# Substitutions in a nanobody against a bacterial protein

The target is a bacterial dinitrogenase iron-molybdenum cofactor biosynthesis domain-containing protein.

Target sequence: MNKSPTSLISHISWGRMEVTNNGETYQFKDCKVWPGGAKEWDWRLTGTRHQPGIQPADIEEILAQGIEFIVLSRGMQLMLQTCPETEELLRQSGIEYYIGHTKLAVDLFNSLMKQGKKVGGIFHSTC

Starting nanobody, numbered sequentially along the chain: QVQLVESGGGLAKPGGSLRLSCVATGTISSSSVLGWYRQAPGKDRELVAEILSADMIAYADSVKGRFTISRDDAKNAVYLQMSDLKSEDTAVYYCNIFRNGRRTTNLGPGEYWGQGTRVTVSS

Computed backbone of the complex, before any changes:
């Protein structure tokens, strides 16, 4: 039986993601997801660009959920990088992480969530 | 410095099979993500398959059930078994390696691409 909040990515295609939690489905182009929660990822708030990539500020909210694993997507064409500072933050935190194509990132996120892991993710559904 | 060499491309008929291989000149870390991508004329490059481990594999929807990715870290290799080939599978196929996670200590570039191997499926 599931006693913890969960979120599952129920759809991924170019420019569209769907996240389902508690029977409700939410649609995003870019999103942050954690157990029981999801929100739009607005690159303007942190000044994120494909290069140098995902910044520490982009993932701090996710890390605050007490996760043990975080998934960082690289986009559907692998154009999105991850800033060295972001990787350093993750290494110092002791949190396991994966960086890769959005499709595998989604599948890994869902697999870990279904295993009962406290997993977070940050996803980019275009380039 | 890692170099990737793809092989196994060629001409196939619809319903046929091909096996693609990609061999790296350096050691592949168990934490690396290995993948196959393809690009057809006039289209953007797209994912075919990626593998982190035997139980962490992603496929494009268009190839699920027909293609199988595998890795052999002892041979520094990644493979793509292609079955039930269709004309829409015609493309140049590229092998990709990306180092990943805190378990990687590779000091070189984080990503490597092969030069591609052509697959043509025609009646």

The structures and binding effects described here are a model's predictions, plausible guesses rather than measurements.

Variant 1. With I51V in CDR2 and F98R in CDR3, predicted affinity is lower than for the starting design, which remains the baseline. Binder I51 only grazes target L104, while binder F98 rests against target R74 and I99. The variant has no reliable modelled pose. An arginine beside R74 could be repelled, but the two substitutions cannot be judged separately.

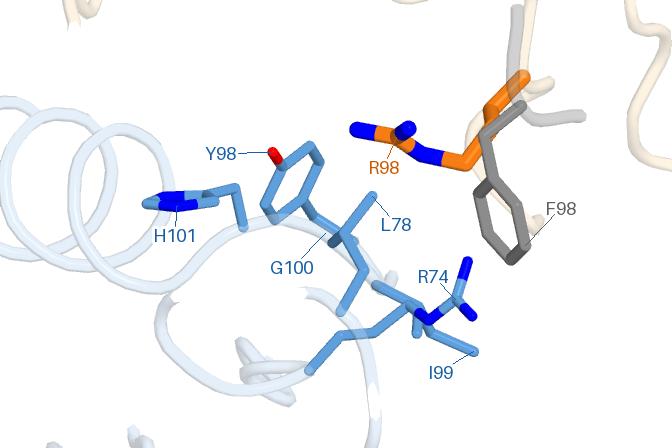
F98R near target R74, L78 and I99, with the old side chain in gray, the new one in orange and target residues in blue. Only one of the repeated predictions is pictured each time, with dashes for its possible hydrogen bonds; the text follows the consensus of the predictions, so the two can differ.

Variant 2. A58I in CDR2 and G101S in CDR3 together come out behind in the prediction. Binder A58 lies against the target helix at K103 and L104, and binder G101 brushes target Y97. The model cannot place this variant with confidence, so no new contacts are available to explain the result.

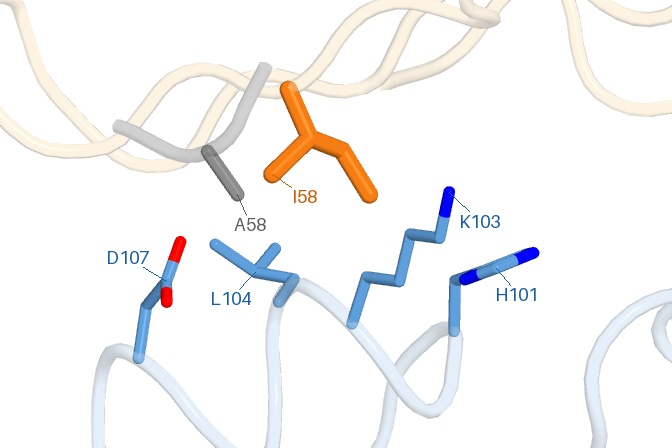
A58I beside target K103, L104 and D107.

Variant 3. N100Q in CDR3 leaves predicted affinity about the same and is not kept. Binder N100 touches the target strand at Y98 and I99 and hydrogen-bonds to the I99 backbone. The longer glutamine trades these for contact with target Y97, and binder Y37 loses touch with target H101.

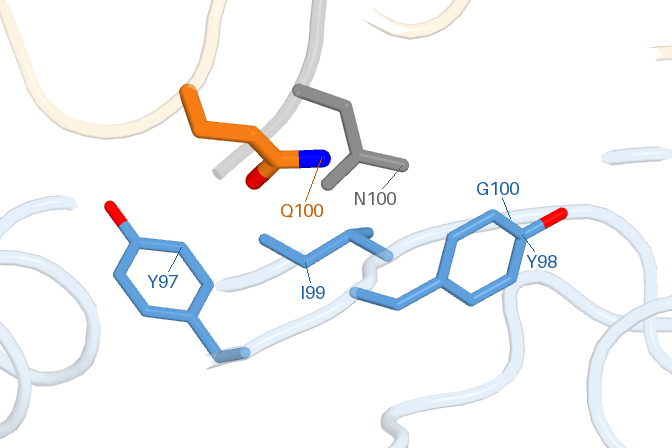
N100Q along target Y97, Y98 and I99.

Variant 4. F98Q gives higher predicted affinity and becomes the baseline. Where the phenylalanine meets target R74 and I99, the glutamine leans on target L78. A flexible, neutral polar side chain may suit this partly charged patch better than a ring. The gain comes even though binder R102 loses its salt bridge to target E96.

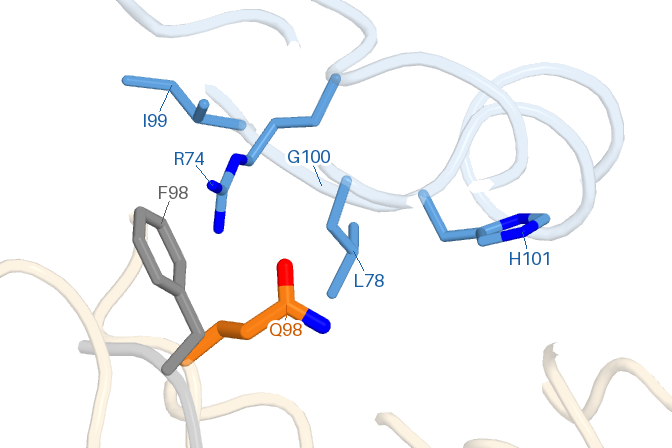
F98Q among target R74, L78 and I99.

Variant 5. A58Y falls far behind in the prediction and is dropped. The alanine sits against target K103 and L104, but with tyrosine no dependable pose emerges. The large ring may be hard to accommodate with the rest of the binder as it stands.

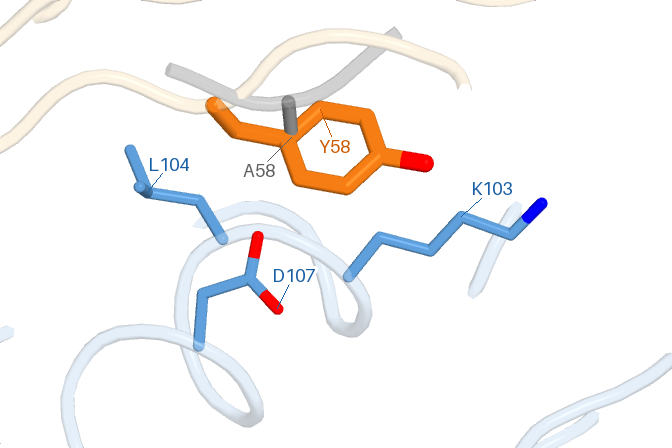
A58Y facing target K103, L104 and D107.

Variant 6. Combining M56F in CDR2 with N100Q and R102G in CDR3 raises predicted affinity, and all three enter the baseline. Binder M56 touches target L104, D107 and L108, whereas the phenylalanine settles farther along the helix, on L108 and S111. Binder Q100 this time keeps the hydrogen bond to the target I99 backbone and also lies against that residue. Binder position 102 has only glancing contacts before and after. An aromatic ring on leucine is a sensible pairing, but no single substitution can claim the gain.

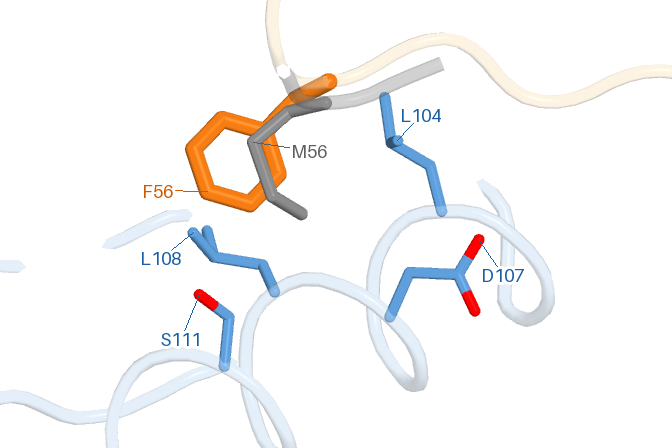
M56F against target L104, D107, L108 and S111.

Variant 7. A58Y on this new baseline again gives much lower predicted affinity and is set aside. The tyrosine now has a modelled position, touching target K103 and L104 as the alanine does. Around it, binder L47 loses contact with target K103, binder E50 loses target H101, and the salt bridge from binder D61 to K103 breaks. The ring seems to disturb its neighbors without reaching any new partner.

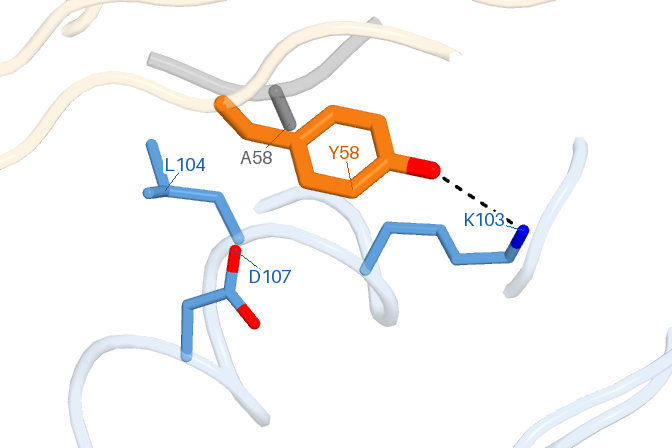
A58Y next to target K103 and L104, with D107 nearby.

Variant 8. S53I and A58Y in CDR2, with P109L in CDR3, come out ahead in the prediction and are carried forward. Binder position 53 has no lasting target contact either way. Binder Y58 meets the same residues as in variant 7, and the same neighboring contacts vanish, so those losses need not be decisive. The clearest difference is at binder position 109. Proline only skims target T82 and E87, while leucine nestles against both and I99, and its backbone hydrogen-bonds to E87. Unlike proline, leucine has a backbone NH to donate. Binder F56 also gains target L104 and D107, and binder R103 reaches target G94. The new CDR3 contacts may offset a cost of the tyrosine, though P109L is not tested alone.

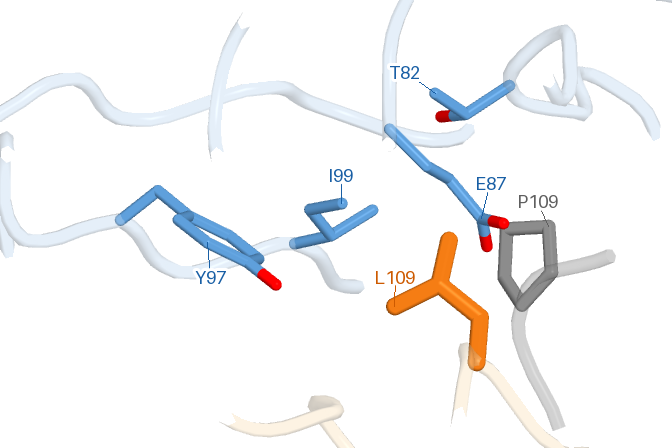
P109L near target T82, E87, Y97 and I99.

Variant 9. Predicted affinity is higher with S31N and V33A in CDR1, and both join the baseline. Binder position 31 stays clear of the target, and shrinking binder V33 removes most of its contact with target Y98. Meanwhile binder E50 gains a hydrogen bond to that tyrosine, and binder Y58 reaches target D107. The alanine may make room for these interactions, although S31N could also contribute.

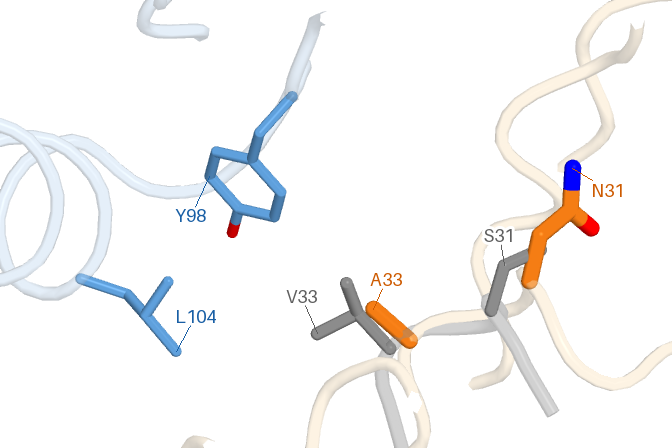
V33A and S31N, with target Y98 and L104.

Variant 10. R103T, L109R and E111Q, all in CDR3, leave the variant far behind in the prediction. Binder position 103 gives up faint contacts with target R91 and G94. Binder R109 leaves the site that leucine fills, instead hydrogen-bonding to target Q81 and touching P84. Neutral binder Q111 cannot keep the glutamate's salt bridge to target R74, and binder Y37 loses target H101. The changes at 109 and 111 are both plausible causes, and the baseline stands.

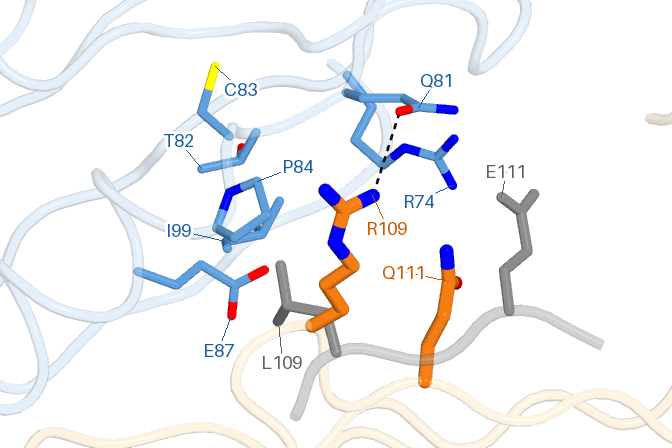
L109R and E111Q with target R74, Q81, T82, P84, E87 and I99.

Variant 11. F56Y and Y58S in CDR2, with E111W in CDR3, lower predicted affinity sharply. In the baseline, binder F56 and Y58 cover the target helix from K103 to S111, and binder E111 pairs with target R74. The variant yields no trustworthy pose. Removing a ring from the helix and the charge opposite R74 could each be costly, but their shares are unknown.

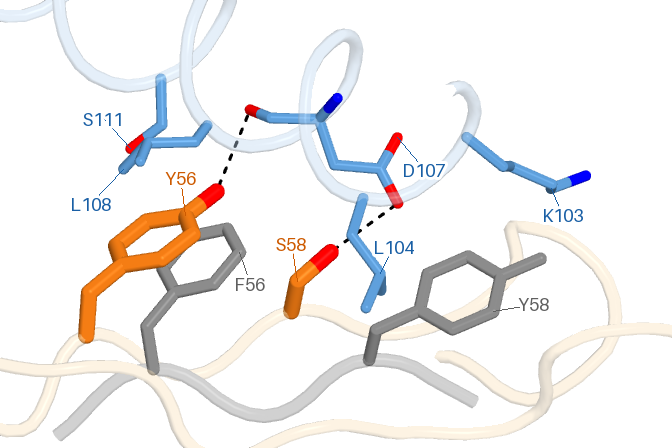
F56Y and Y58S along target K103, L104, D107, L108 and S111.

Variant 12. G110Q in CDR3 comes out behind in the prediction. Neither residue holds a contact with the target, so contacts do not explain this. Glycine may allow a backbone shape that helps position its neighbors, binder L109 and E111.

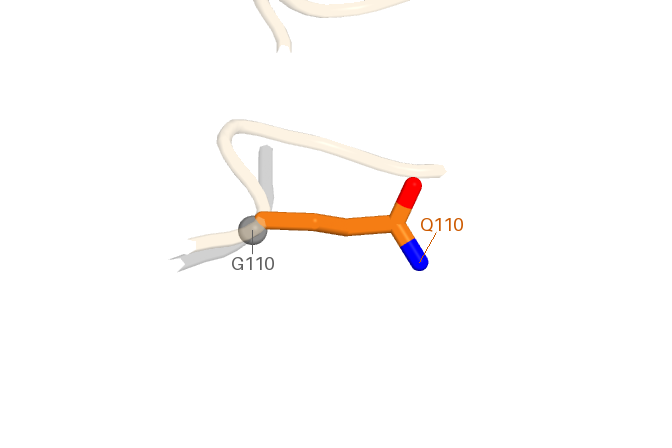
G110Q, with no target residue close enough to draw.

Variant 13. For Q98S in CDR3, predicted affinity is lower. In the current baseline, binder Q98 hydrogen-bonds to target R74, whereas serine merely brushes target I99. Binder R99 gains a salt bridge to target E87 and a backbone bond to I99, and binder E50 comes to rest on target Y98. However, binder Q100 loses its hydrogen bonds to target Y97 and I99, and binder Y37 loses target H101. Serine is probably too short to take over glutamine's role.

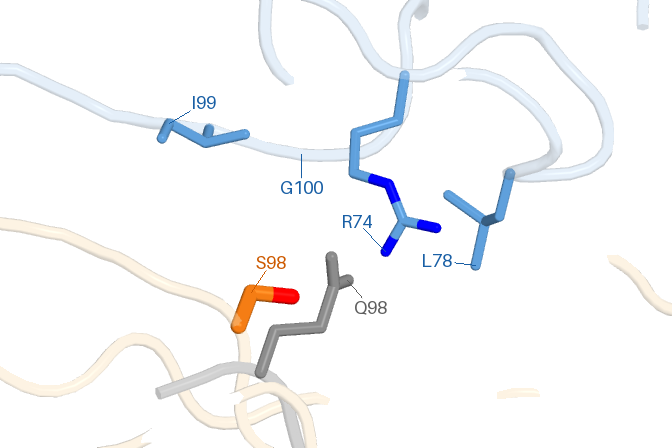
Q98S near target R74, L78 and I99.

Variant 14. T105S in CDR3 makes no real difference to predicted affinity and is not adopted. Neither side chain engages the target consistently, which fits the small effect of removing a methyl group.

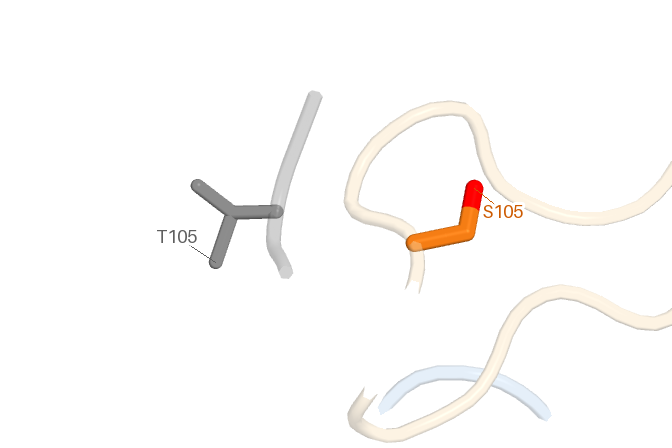
T105S, with the old binder laid onto the new pose and no target residue close enough to draw.

Variant 15. Y58W in CDR2, with L109V and E111D in CDR3, trails the baseline in the prediction. Binder W58 keeps the tyrosine's partners and adds a hydrogen bond to target D107, and binder D111 retains the salt bridge to target R74. The shorter binder V109, however, loses the leucine's contacts and only grazes target Q51 and Q81. The pose shifts: binder T105 gains a hydrogen bond to target E87, but binder F56 loses target L104 and D107, and binder Q100 loses its bond to target Y97. Vacating the leucine's site is one possible cause.

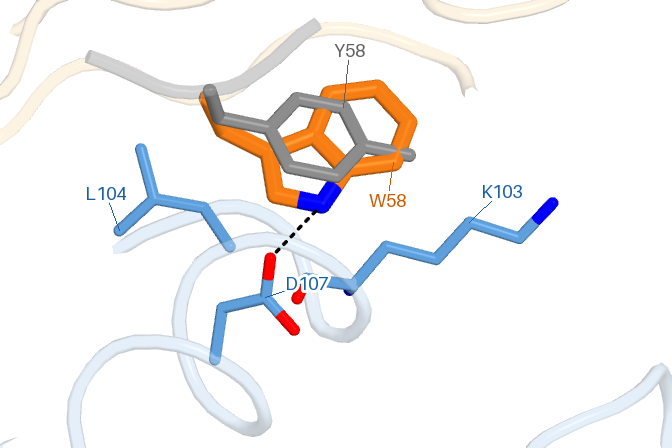
Y58W beside target K103, L104 and D107.

Variant 16. N96F and L109H in CDR3 come out about level in the prediction, so the baseline is unchanged. Binder F96 reaches target L78, which the asparagine does not. Binder H109 keeps all the leucine's contacts and adds hydrogen bonds to target Q81 and the T82 backbone, while binder Q98 gains target I99 and G100. Against this, binder E50, Y58 and Q100 lose their links to target Y98, D107 and Y97, respectively. Gains and losses may cancel.

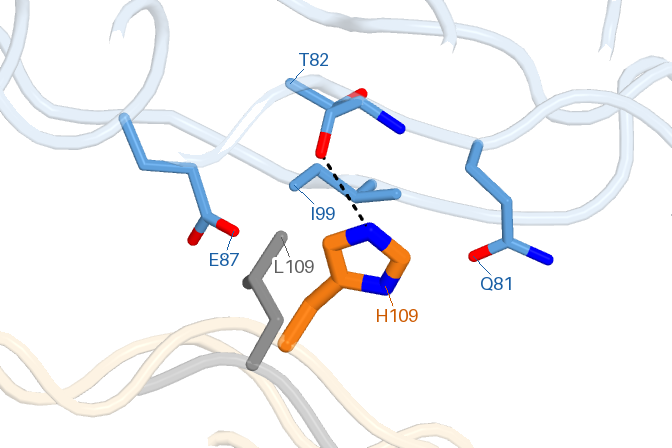
L109H among target Q81, T82, E87 and I99.

Variant 17. A54T in CDR2 and N106D in CDR3 give higher predicted affinity and form the new baseline. Neither position has a persistent target contact before or after, so the contacts leave the gain unexplained. Loop shape or overall charge could be involved.

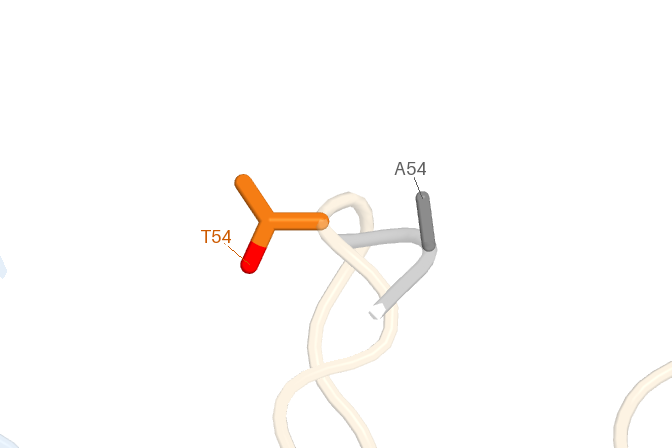
A54T, with no target residue near enough to show.

Variant 17 is the best design overall, far ahead of the start in the prediction and with a confidently modelled interface. It carries S31N, V33A, S53I, A54T, M56F, A58Y, F98Q, N100Q, R102G, N106D and P109L.

Final sequence: QVQLVESGGGLAKPGGSLRLSCVATGTISSNSALGWYRQAPGKDRELVAEILITDFIYYADSVKGRFTISRDDAKNAVYLQMSDLKSEDTAVYYCNIQRQGGRTTDLGLGEYWGQGTRVTVSS

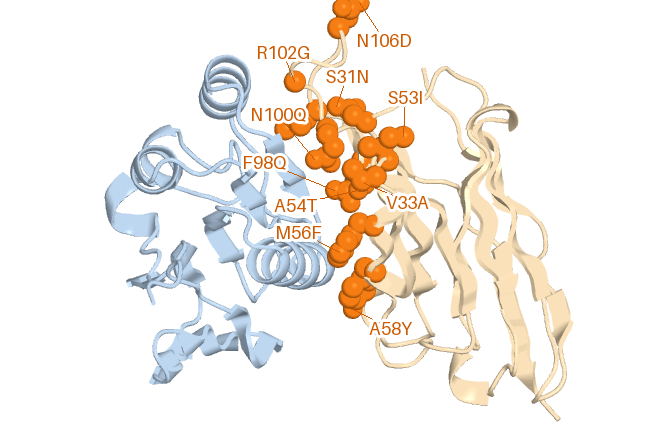
The final complex, with the target in pale blue, the binder in pale orange and side chains that differ from the start as orange spheres.

The predictions favor a binder that covers the target helix from K103 to S111 with aromatic side chains, here F56 and Y58. The tyrosine is conditional, appearing in an improved design only alongside S53I and P109L. Next to the helix, target Y98 is met by binder L52 and a hydrogen bond from binder E50, with a small residue at binder position 33. Binder framework residues Y37, L47 and W113 supply nonpolar surface for target L78 and H101, and their role is not tested by substitution.

In CDR3, the predictions favor glutamine at 98 and an acidic residue at 111, both facing target R74. Binder Q100 and G102 hold the target strand at Y97 and I99 through hydrogen bonds involving backbone atoms. Binder position 109 appears to need a side chain that fits among target T82, E87 and I99, such as leucine or perhaps histidine, followed by glycine at 110.

The clearest things to avoid in the binder, according to the predictions, are serine at 98, glutamine at 110 and tyrosine at 58 without supporting changes. Arginine at 98, arginine or valine at 109, and loss of the negative charge at 111 also look unfavorable, though each is seen only in combination with other substitutions.